Building a two-helix minibinder against a thioredoxin-like protein from Brevundimonas

The surface covered by the binder is formed mainly by two helices of the target, a thioredoxin-like domain-containing protein from an unclassified Brevundimonas. It is largely nonpolar, with prolines, alanines and a few larger greasy side chains, but small hydroxyl groups and some charged residues interrupt it. A good partner therefore needs both greasy contacts and well-placed polar ones. All the structures and outcomes described here were computed; none was measured in a laboratory.

Target sequence: MLHSRREIVAGLGAAAVVPDTPRDFGGLAGQSHLRLGRSGPVAARLETSVDFLLIYYGAAWCGPCRIFMPTLKAAYPSLAGGRHRTEVVYVGDDNSHAATLDYASQTGMPWLIAPHAMARRSRFLSRLRGRSLPGMVLLNRNGGIETTSWARPDDSRPYQALERILAKVR

Starting binder sequence: QEEGDRKFVKALEKLIKELEKKIAEYYKTGGKGTKFTEKEIEDMEEQLKFLKRMLKLYKERLKK

In silico complex, binder last:
Amino acid sequence: MLHSRREIVAGLGAAAVVPDTPRDFGGLAGQSHLRLGRSGPVAARLETSVDFLLIYYGAAWCGPCRIFMPTLKAAYPSLAGGRHRTEVVYVGDDNSHAATLDYASQTGMPWLIAPHAMARRSRFLSRLRGRSLPGMVLLNRNGGIETTSWARPDDSRPYQALERILAKVR
Amino acid sequence: QEEGDRKFVKALEKLIKELEKKIAEYYKTGGKGTKFTEKEIEDMEEQLKFLKRMLKLYKERLKK
Repeated sequence: MLHSRREIVAGLGAAAVVPDTPRDFGGLAGQSHLRLGRSGPVAARLETSVDFLLIYYGAAWCGPCRIFMPTLKAAYPSLAGGRHRTEVVYVGDDNSHAATLDYASQTGMPWLIAPHAMARRSRFLSRLRGRSLPGMVLLNRNGGIETTSWARPDDSRPYQALERILAKVR
Repeated sequence: QEEGDRKFVKALEKLIKELEKKIAEYYKTGGKGTKFTEKEIEDMEEQLKFLKRMLKLYKERLKK
């Protein structure tokens, strides 16, 4: 099972929690991410109101990622404020946790950040990405892929994917 | 939703201006003395085409 089971405790008052649909973005909704706070990174979770999760794969050492990032930041208010609310999570191929956080801080990432251990060790996140960066995958609540930027493993087309994503989540 | 789109338009306008300035500086110097490679400028030119396309689309959308 890719997610922690969340049981719905019906208004019956029972201590047992009835499992909800195991549809929480391939387990990612049940995991603790990071978000930049005023005094540094803070723990954050994917909000239950989110309809789509946009996984942004990049790295601090990746020149094309650095060029692309301002465009994704520019689009974020429309993604977060769309008819189908979309959250973004940065999944970095960075060399360390400190490298991930420095990059997020330097660029002012407004979205969720996967801790370095999660980025390195998650088989689910690893299975979704291609070999080239930057890349993006839009997930539905079931963890299914709505859109991917990778036409082939070595051919990511982030601008074309972003256009499709913006249209879909309106 | 409309507020998010207005913020996107404002960000697009700012990014377009910044990219145009960088690209213009590159060509003014013939590529010498700038901190950008030819490859990076080509990537910025492709980005600029995308941003202008999005700006046109979202401005039209907001007129409704």

On the target, the first helix offered P64, I67, P70, T71, A74, A75, P77, S78 and G81, and the second offered Y159, L162, E163 and L166, with R170 in a loop just beyond. P64 lies within the CGPC motif typical of thioredoxin-like redox proteins. The 64-residue binder laid two helices across this surface. Its helix 1 placed F8 against A74, A75, S78 and L166, while D5 reached S78 and R170. Its helix 2 placed Q47 and F50 around T71 and Y159, and R53 formed a salt bridge with E163. Each candidate below was compared with the current lead, which at first was this starting design.

Trial 1. The first candidate carried one substitution, D5Q, near the start of binder helix 1. With it in place, the binder's engagement with the target would likely be impaired. In the current lead, D5 hydrogen-bonded to target S78 and formed a salt bridge with target R170. Q5 made only slight contact with either. The likely reason is charge: glutamine is polar but neutral, so it cannot form a salt bridge with R170. The starting design remained the lead.

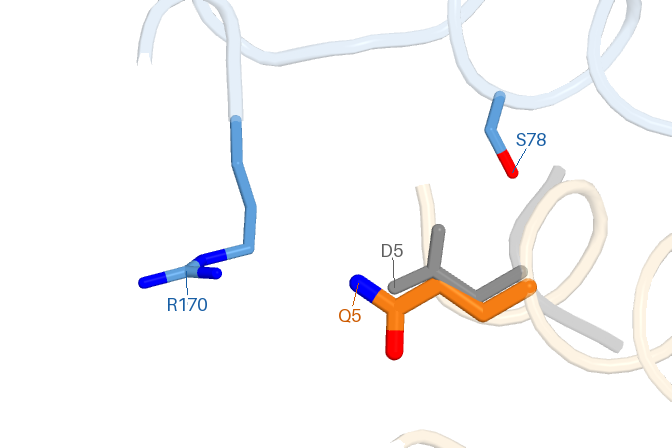
D5Q, with the old side chain in gray, the new one in orange and target residues S78 and R170 in blue. Throughout, dashed lines are the polar contacts of just the one model drawn; some don't hold up in repeat predictions, and the text doesn't count them.

Trial 2. This candidate combined F8R in binder helix 1 with M54G in helix 2. In this model, the pair appeared to leave the binder far worse at binding the target. F8 had packed against target A74, A75, S78 and L166, and M54 against target E163. The changed binder could not be placed reliably, so its new contacts cannot be read. A charged arginine probably suits the nonpolar patch under F8 poorly, but M54G may have contributed. The lead was unchanged.

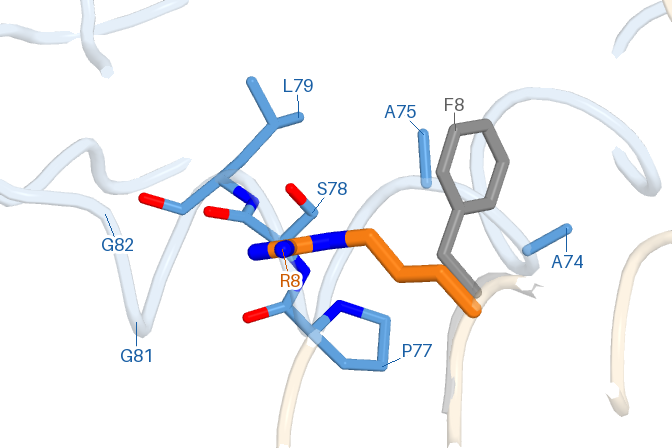
F8R, laid onto the earlier design's pose, with target residues A74, A75, P77, S78, L79, G81 and G82.

Trial 3. Here K7M in helix 1 was paired with M54I in helix 2. The binder appeared to underperform the current lead. Both new side chains kept the old partners: M7 still packed against target P77, and I54 against target E163. Elsewhere, the backbone hydrogen bond between binder Q1 and target G81 disappeared, as did the contact between F8 and S78. Those losses fit the result, but the contacts do not show which substitution caused them. The lead stayed as it was.

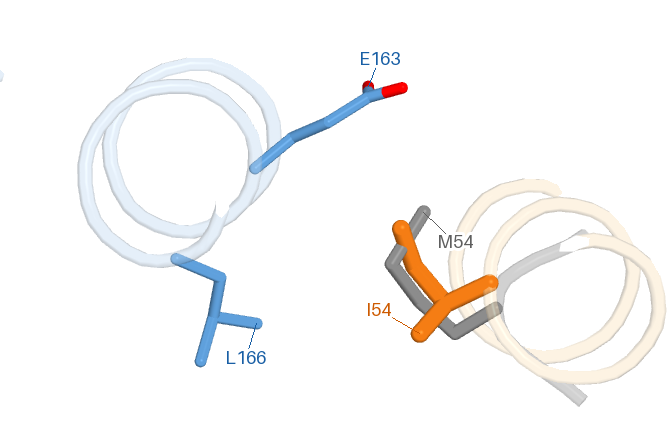
M54I, with target residues E163 and L166.

Trial 4. K7M returned, this time with R61A near the end of helix 2. If the binder took on this pair, its engagement with the target would likely be impaired. M7 again packed against target P77. R61 had lain along target R170 despite their like charges, whereas A61 hardly reached it, perhaps because alanine is so much shorter. Q1 lost its backbone bond to G81 but gained packing on R170, and the backbone of G4 bonded to S78. The two effects were not separated, and the lead held.

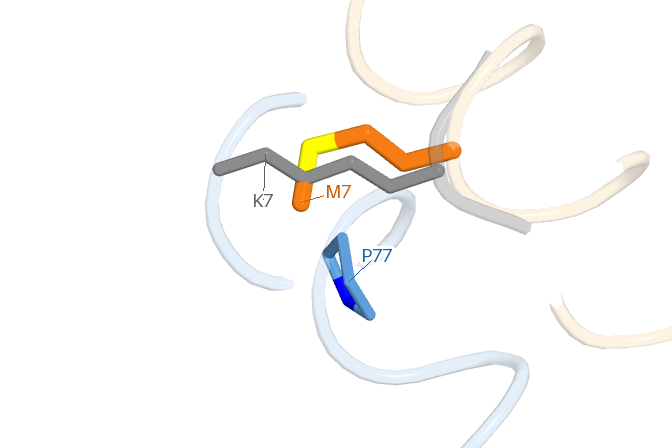
K7M, with target residue P77.

Trial 5. This candidate joined G4E, at the start of helix 1, to L51F in the middle of helix 2. In this model, it appeared to be much worse at binding the target. G4 had made only marginal contact with target P77 and S78; E4 packed against P77. F51 kept L51's contact with target T71. Meanwhile Q1 lost its bond to G81, D5 its hydrogen bond to S78, and K7 its packing on P77. The bulkier E4 may have disturbed these neighbors, though L51F cannot be excluded. The lead was retained.

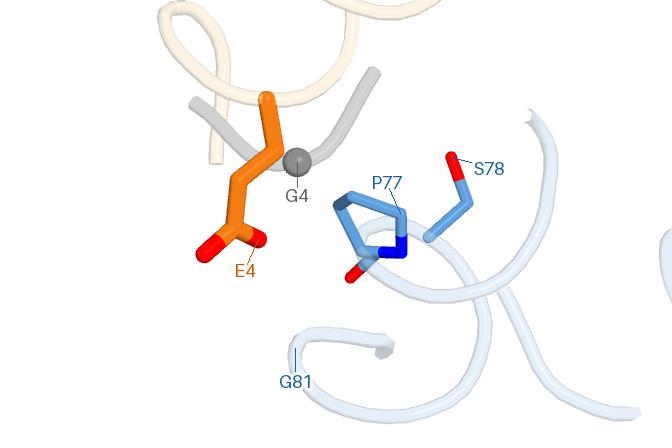
G4E, with target residues P77, S78 and G81.

Trial 6. Three substitutions came together: A11R in helix 1, and Q47Y and Y58Q in helix 2. The binder appeared to fall far short of the current lead. R11 gained a hydrogen bond to the backbone of target K73 and packed on A74 and P77, and Q58 gained a hydrogen bond to R170. Q47, however, had bonded to T71 and to the backbone of I67, and Y47 kept only packing, on I67 and Y159. Losing those polar links may have outweighed the gains, but three changes cannot be untangled here. The lead did not move.

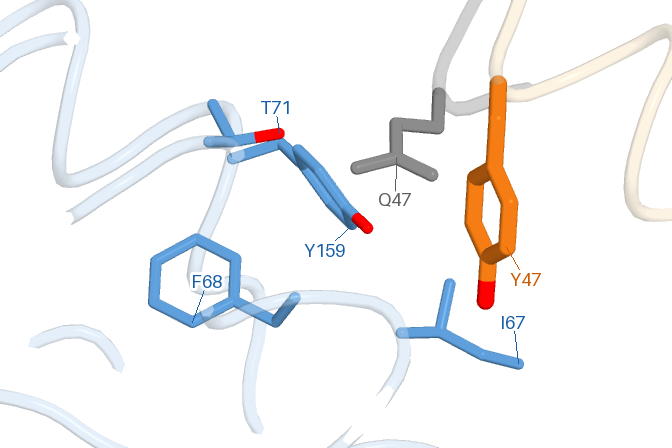
Q47Y, with target residues I67, F68, T71 and Y159.

Trial 7. The single substitution D43M fell in the first half of helix 2. With it, the binder's engagement with the target would likely be enhanced. D43 had rested against target I67, a nonpolar residue; M43 packed against target P64 instead. Nearby, M44 and Q47 both gained packing on I67, and Q1 touched G82. The plausible reason is polarity, since an uncharged, greasy side chain suits this nonpolar area better than an acid. D43M was carried forward into a new lead.

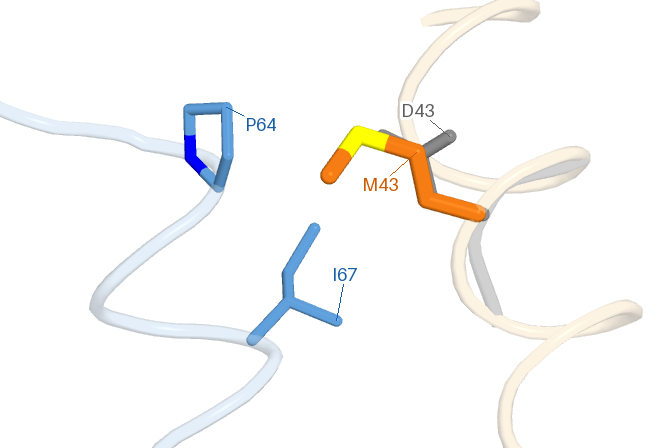
D43M, with target residues P64 and I67.

Trial 8. On the new lead, M44Y and Q47H were made together in helix 2. In this model, they appeared to leave the binder far worse at binding the target. Y44 still packed against target I67. H47 kept its packing on I67 and Y159 and its hydrogen bond to T71, but lost the one to the I67 backbone. Contacts from E40 to I67 and from F50 to L162 also vanished. Histidine may be an incomplete substitute for glutamine's amide, though M44Y shares the uncertainty. The lead from trial 7 stood.

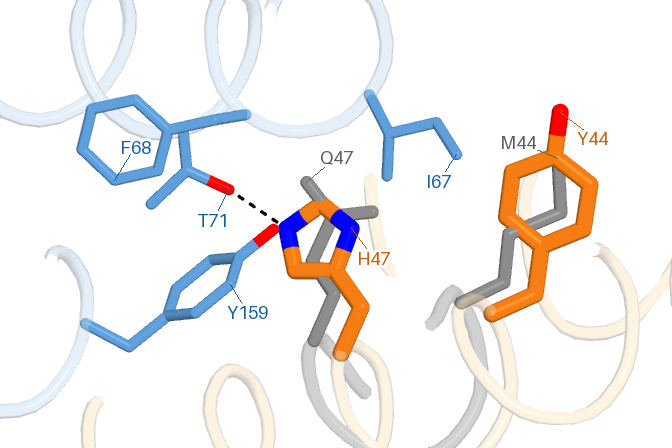
Q47H and M44Y, with target residues I67, F68, T71 and Y159.

Trial 9. This candidate carried Q1S at the loop-like beginning of the binder, F8Y in helix 1 and K63A near the end of helix 2. The binder appeared to match the current lead. S1 kept the backbone bond to target G81 and added a side-chain bond to the same residue's backbone, while giving up Q1's contacts with G82 and R83. Y8 preserved all of F8's packing, probably because it is also a large aromatic. Position 63 had no steady contact before or after. None of the three was carried forward.

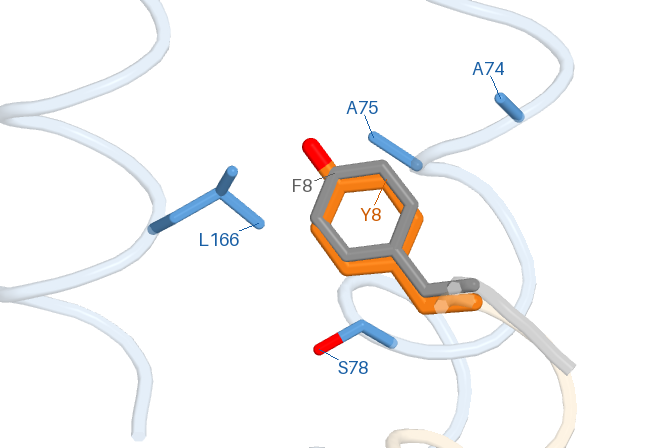
F8Y, with target residues A74, A75, S78 and L166.

Trial 10. Q1S was then tried alone. With this substitution, the binder's engagement with the target would likely be preserved. Q1 had packed on target G82 and hydrogen-bonded to the backbone of R83, and S1 did neither. What remained was the backbone-to-backbone bond with G81, which does not depend on a particular side chain and may be why the swap cost so little. The lead kept Q1.

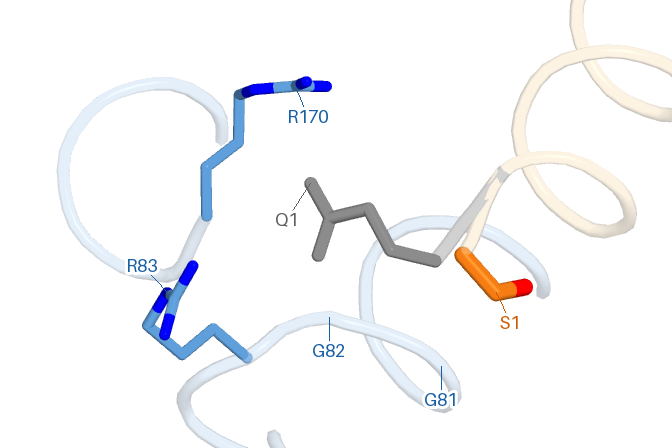
Q1S, with target residues G81, G82, R83 and R170.

Trial 11. Q47F changed only the central glutamine of helix 2. In this model, it appeared to leave the binder far worse at binding the target. F47 still packed against target I67 and Y159, but both of Q47's hydrogen bonds, to T71 and to the I67 backbone, were gone. Contacts from K7 to P77 and from F50 to T71 were lost too. Phenylalanine has no polar group with which to replace those bonds, and that is the likeliest reason. With no other substitution present, the predicted drop belongs to Q47F. The lead was kept.

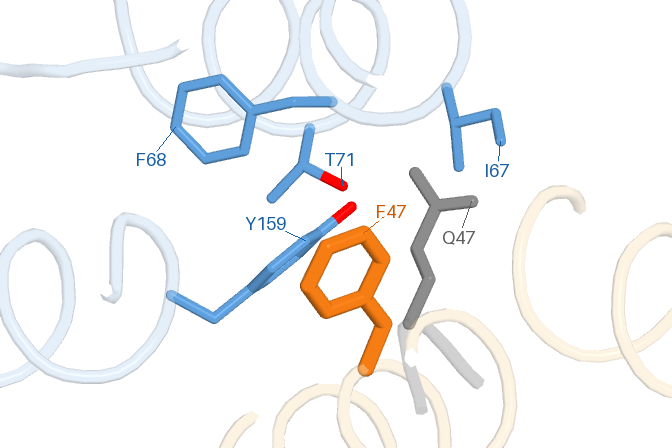
Q47F, with target residues I67, F68, T71 and Y159.

Trial 12. A11L in helix 1 was combined with R61E near the end of helix 2. The binder appeared to underperform the current lead by a wide margin. L11 packed against target A74, just as A11 had. E61 scarcely met target R170 despite its opposite charge, although binder Y58 gained a hydrogen bond and packing there. The contacts do not explain so large a drop; the extra bulk at position 11 is one possibility. The lead was unaltered.

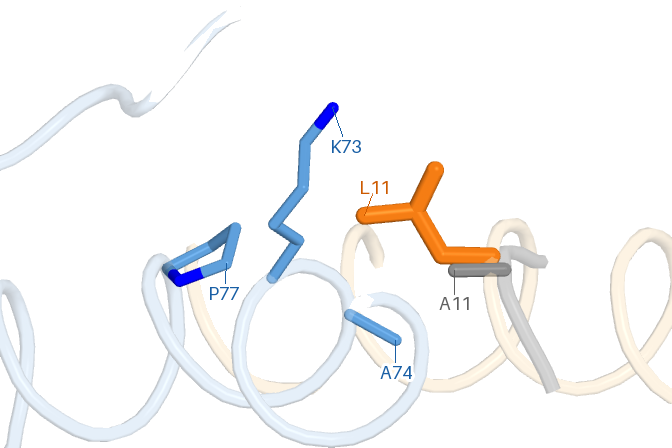
A11L, with target residues K73, A74 and P77.

Trial 13. A11Y tested position 11 by itself. If the binder took on this substitution, its engagement with the target would likely be severely impaired. Y11 still packed against target A74, so the local contact survived, but Q47 on the other helix lost its packing on I67. Tyrosine is far larger than alanine, and this close part of the interface may have had little room for it. The lead remained that of trial 7.

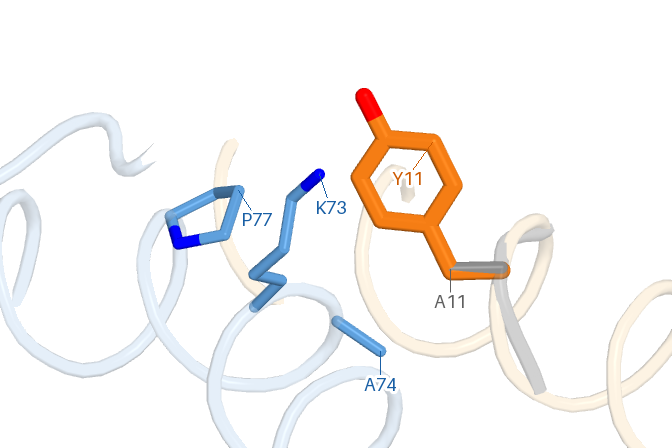
A11Y, with target residues K73, A74 and P77.

Trial 14. Three substitutions were combined: L15W in helix 1, and Q47L and R61D in helix 2. In this model, the binder appeared far worse at binding the target. Before the change, L15 packed on target P70, Q47 bonded to T71 and the I67 backbone, and R61 lay along R170. No dependable placement emerged afterward, so the new contacts are unknown. Leucine cannot make glutamine's side-chain hydrogen bonds, which may have contributed, but the blame cannot be divided. Nothing was carried forward.

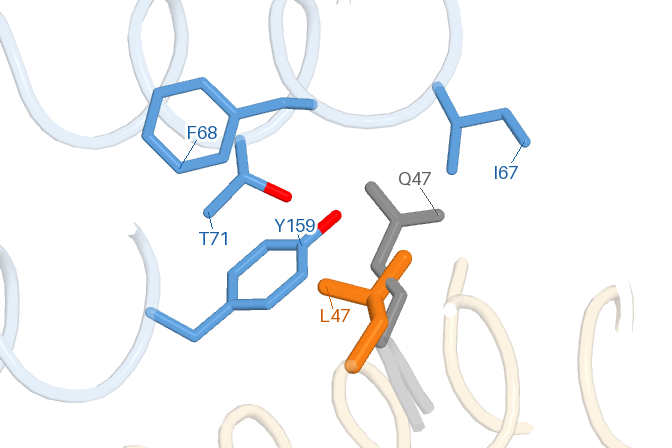
Q47L, with target residues I67, F68, T71 and Y159.

Trial 15. A11N in helix 1 was paired with E42D in helix 2. The binder appeared to outbind the current lead. A11 had only packed against target A74; N11 kept that packing and added a side-chain hydrogen bond to the A74 backbone. Asparagine is polar yet fairly compact, which may be why it suited this spot. Position 42 had no steady target contact in either form, so it offers no visible reason, though its share was not tested separately. Both substitutions joined the new lead.

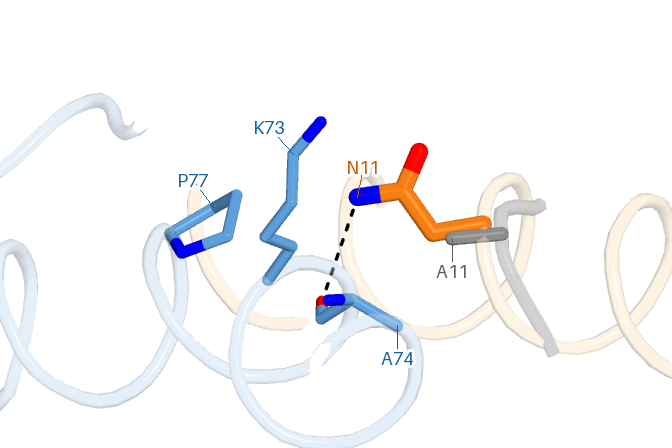
A11N, with target residues K73, A74 and P77.

Trial 16. R6K in helix 1 was joined by K49A and L51N in helix 2. With all three in place, the binder's engagement with the target would likely be preserved. Positions 6 and 49 had no steady target contact before or after. L51 had packed on target T71, and N51 hydrogen-bonded to it instead, while L15 gained packing on T71. A polar contact may simply have replaced a greasy one of similar value. The lead from trial 15 stayed.

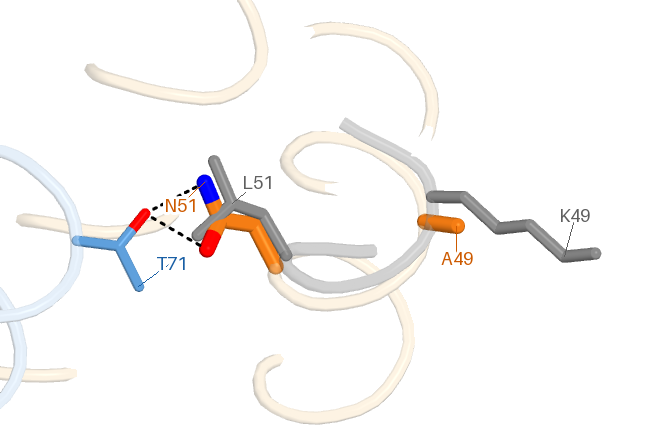
L51N and K49A, with target residue T71.

Trial 17. G4M and F8R were made together in helix 1. In this model, they appeared to leave the binder far worse at binding the target. M4 found no steady partner, and R8 only grazed target P77 in place of F8's broad packing on A74, A75, S78 and L166. The whole binder shifted: D5 lost S78 and R170, K7 lost P77, and M43 moved onto P134 and Y159. A charged side chain probably could not replace the aromatic one on this nonpolar patch, though G4M's part is unresolved. The lead held.

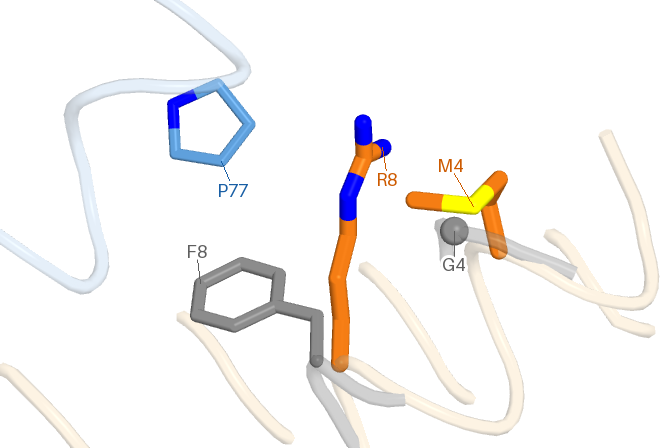
F8R and G4M, with the old binder laid onto the new pose and target residue P77.

Trial 18. This candidate brought together Q1S, F8Y and L51N. The binder appeared to outperform the current lead. S1 kept the backbone bond to target G81, Y8 kept all of F8's packing, and N51 exchanged packing on T71 for a hydrogen bond to it. That new bond is the clearest local change, and may have helped. Yet each substitution had already appeared in a candidate that merely matched its lead, so the contacts do not fully explain the gain, and no one of them can claim it. All three were carried forward.

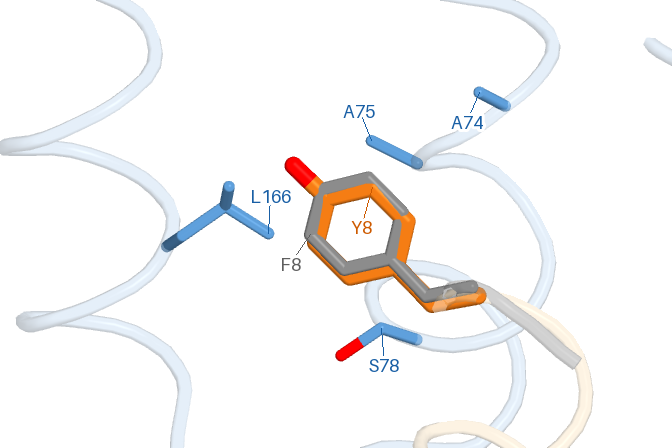
F8Y, with target residues A74, A75, S78 and L166.

Trial 19. G4A was tested alone at the start of helix 1. With it, the binder's engagement with the target would likely be preserved. G4 had hardly contacted target P77 and S78, and A4 packed lightly against G81. Adding one small methyl group probably changed too little to matter. The lead kept G4.

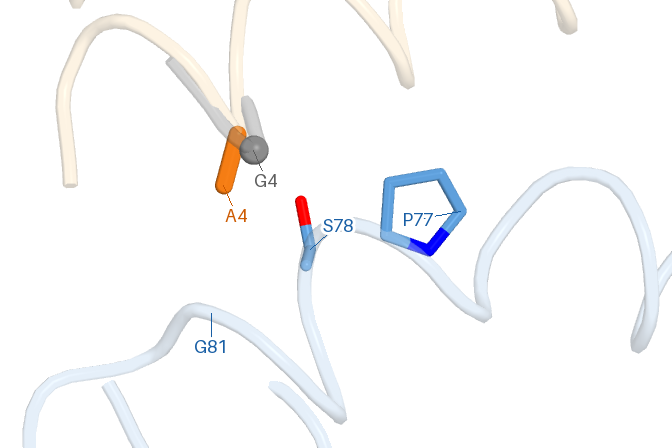
G4A, with target residues P77, S78 and G81.

The best design overall was therefore the lead from trial 18, which differs from the start by Q1S, F8Y, A11N, E42D, D43M and L51N. It was predicted to bind far better than the starting design, with a confidently modelled interface.

Final binder sequence: SEEGDRKYVKNLEKLIKELEKKIAEYYKTGGKGTKFTEKEIDMMEEQLKFNKRMLKLYKERLKK

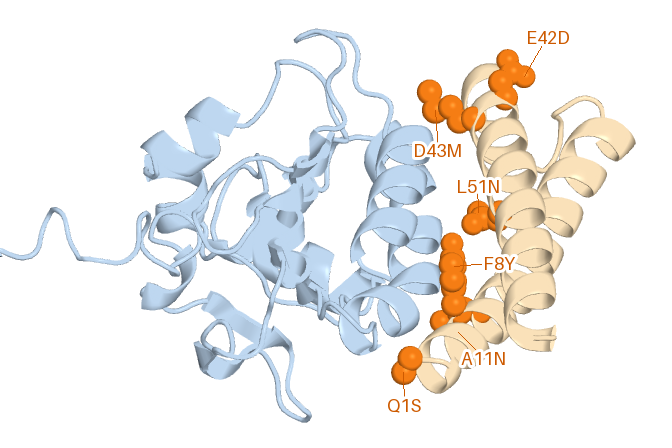
The whole final complex, with the target in pale blue, the binder in pale orange and the side chains that differ from the start as orange spheres.

What this target wants from a binder, as far as the predictions go, is a greasy contact surface with polar groups at a few exact places. On helix 1, they favor a large aromatic at position 8, over A74, A75, S78 and L166: tyrosine served as well as phenylalanine in contacts, while both candidates with arginine fell far behind, each alongside another change. Position 11, against A74, favored compact asparagine, though it was tested with E42D. Tyrosine alone was strongly disfavored there, and leucine and arginine appeared only in poor combinations. Position 5 favored an acid facing S78 and R170.

On helix 2, Q47 was the most demanding position. Tyrosine, histidine, phenylalanine and leucine all accompanied large predicted losses, and phenylalanine did so alone. The predictions favor keeping glutamine's paired hydrogen bonds to T71 and the I67 backbone, since packing alone did not compensate. Position 43 favored greasy methionine over an acid near P64 and I67. Asparagine at 51 was at least tolerated and can bond to T71. F50, packed among T71, Y159, L162 and E163, and R53, paired with E163, were never varied; their contacts argue for keeping them.

Some advice must stay tentative. Replacing K7, M54 or R61 always coincided with a poorer prediction, but never in isolation, so keeping them is the cautious choice. Position 1 tolerated serine, provided the backbone bond to G81 remained, and position 4 tolerated alanine, while larger residues there appeared only in failing combinations. Overall, the predictions warn against charge on the greasy patch beneath position 8, bulk at position 11, and any trade of Q47's hydrogen bonds for extra packing.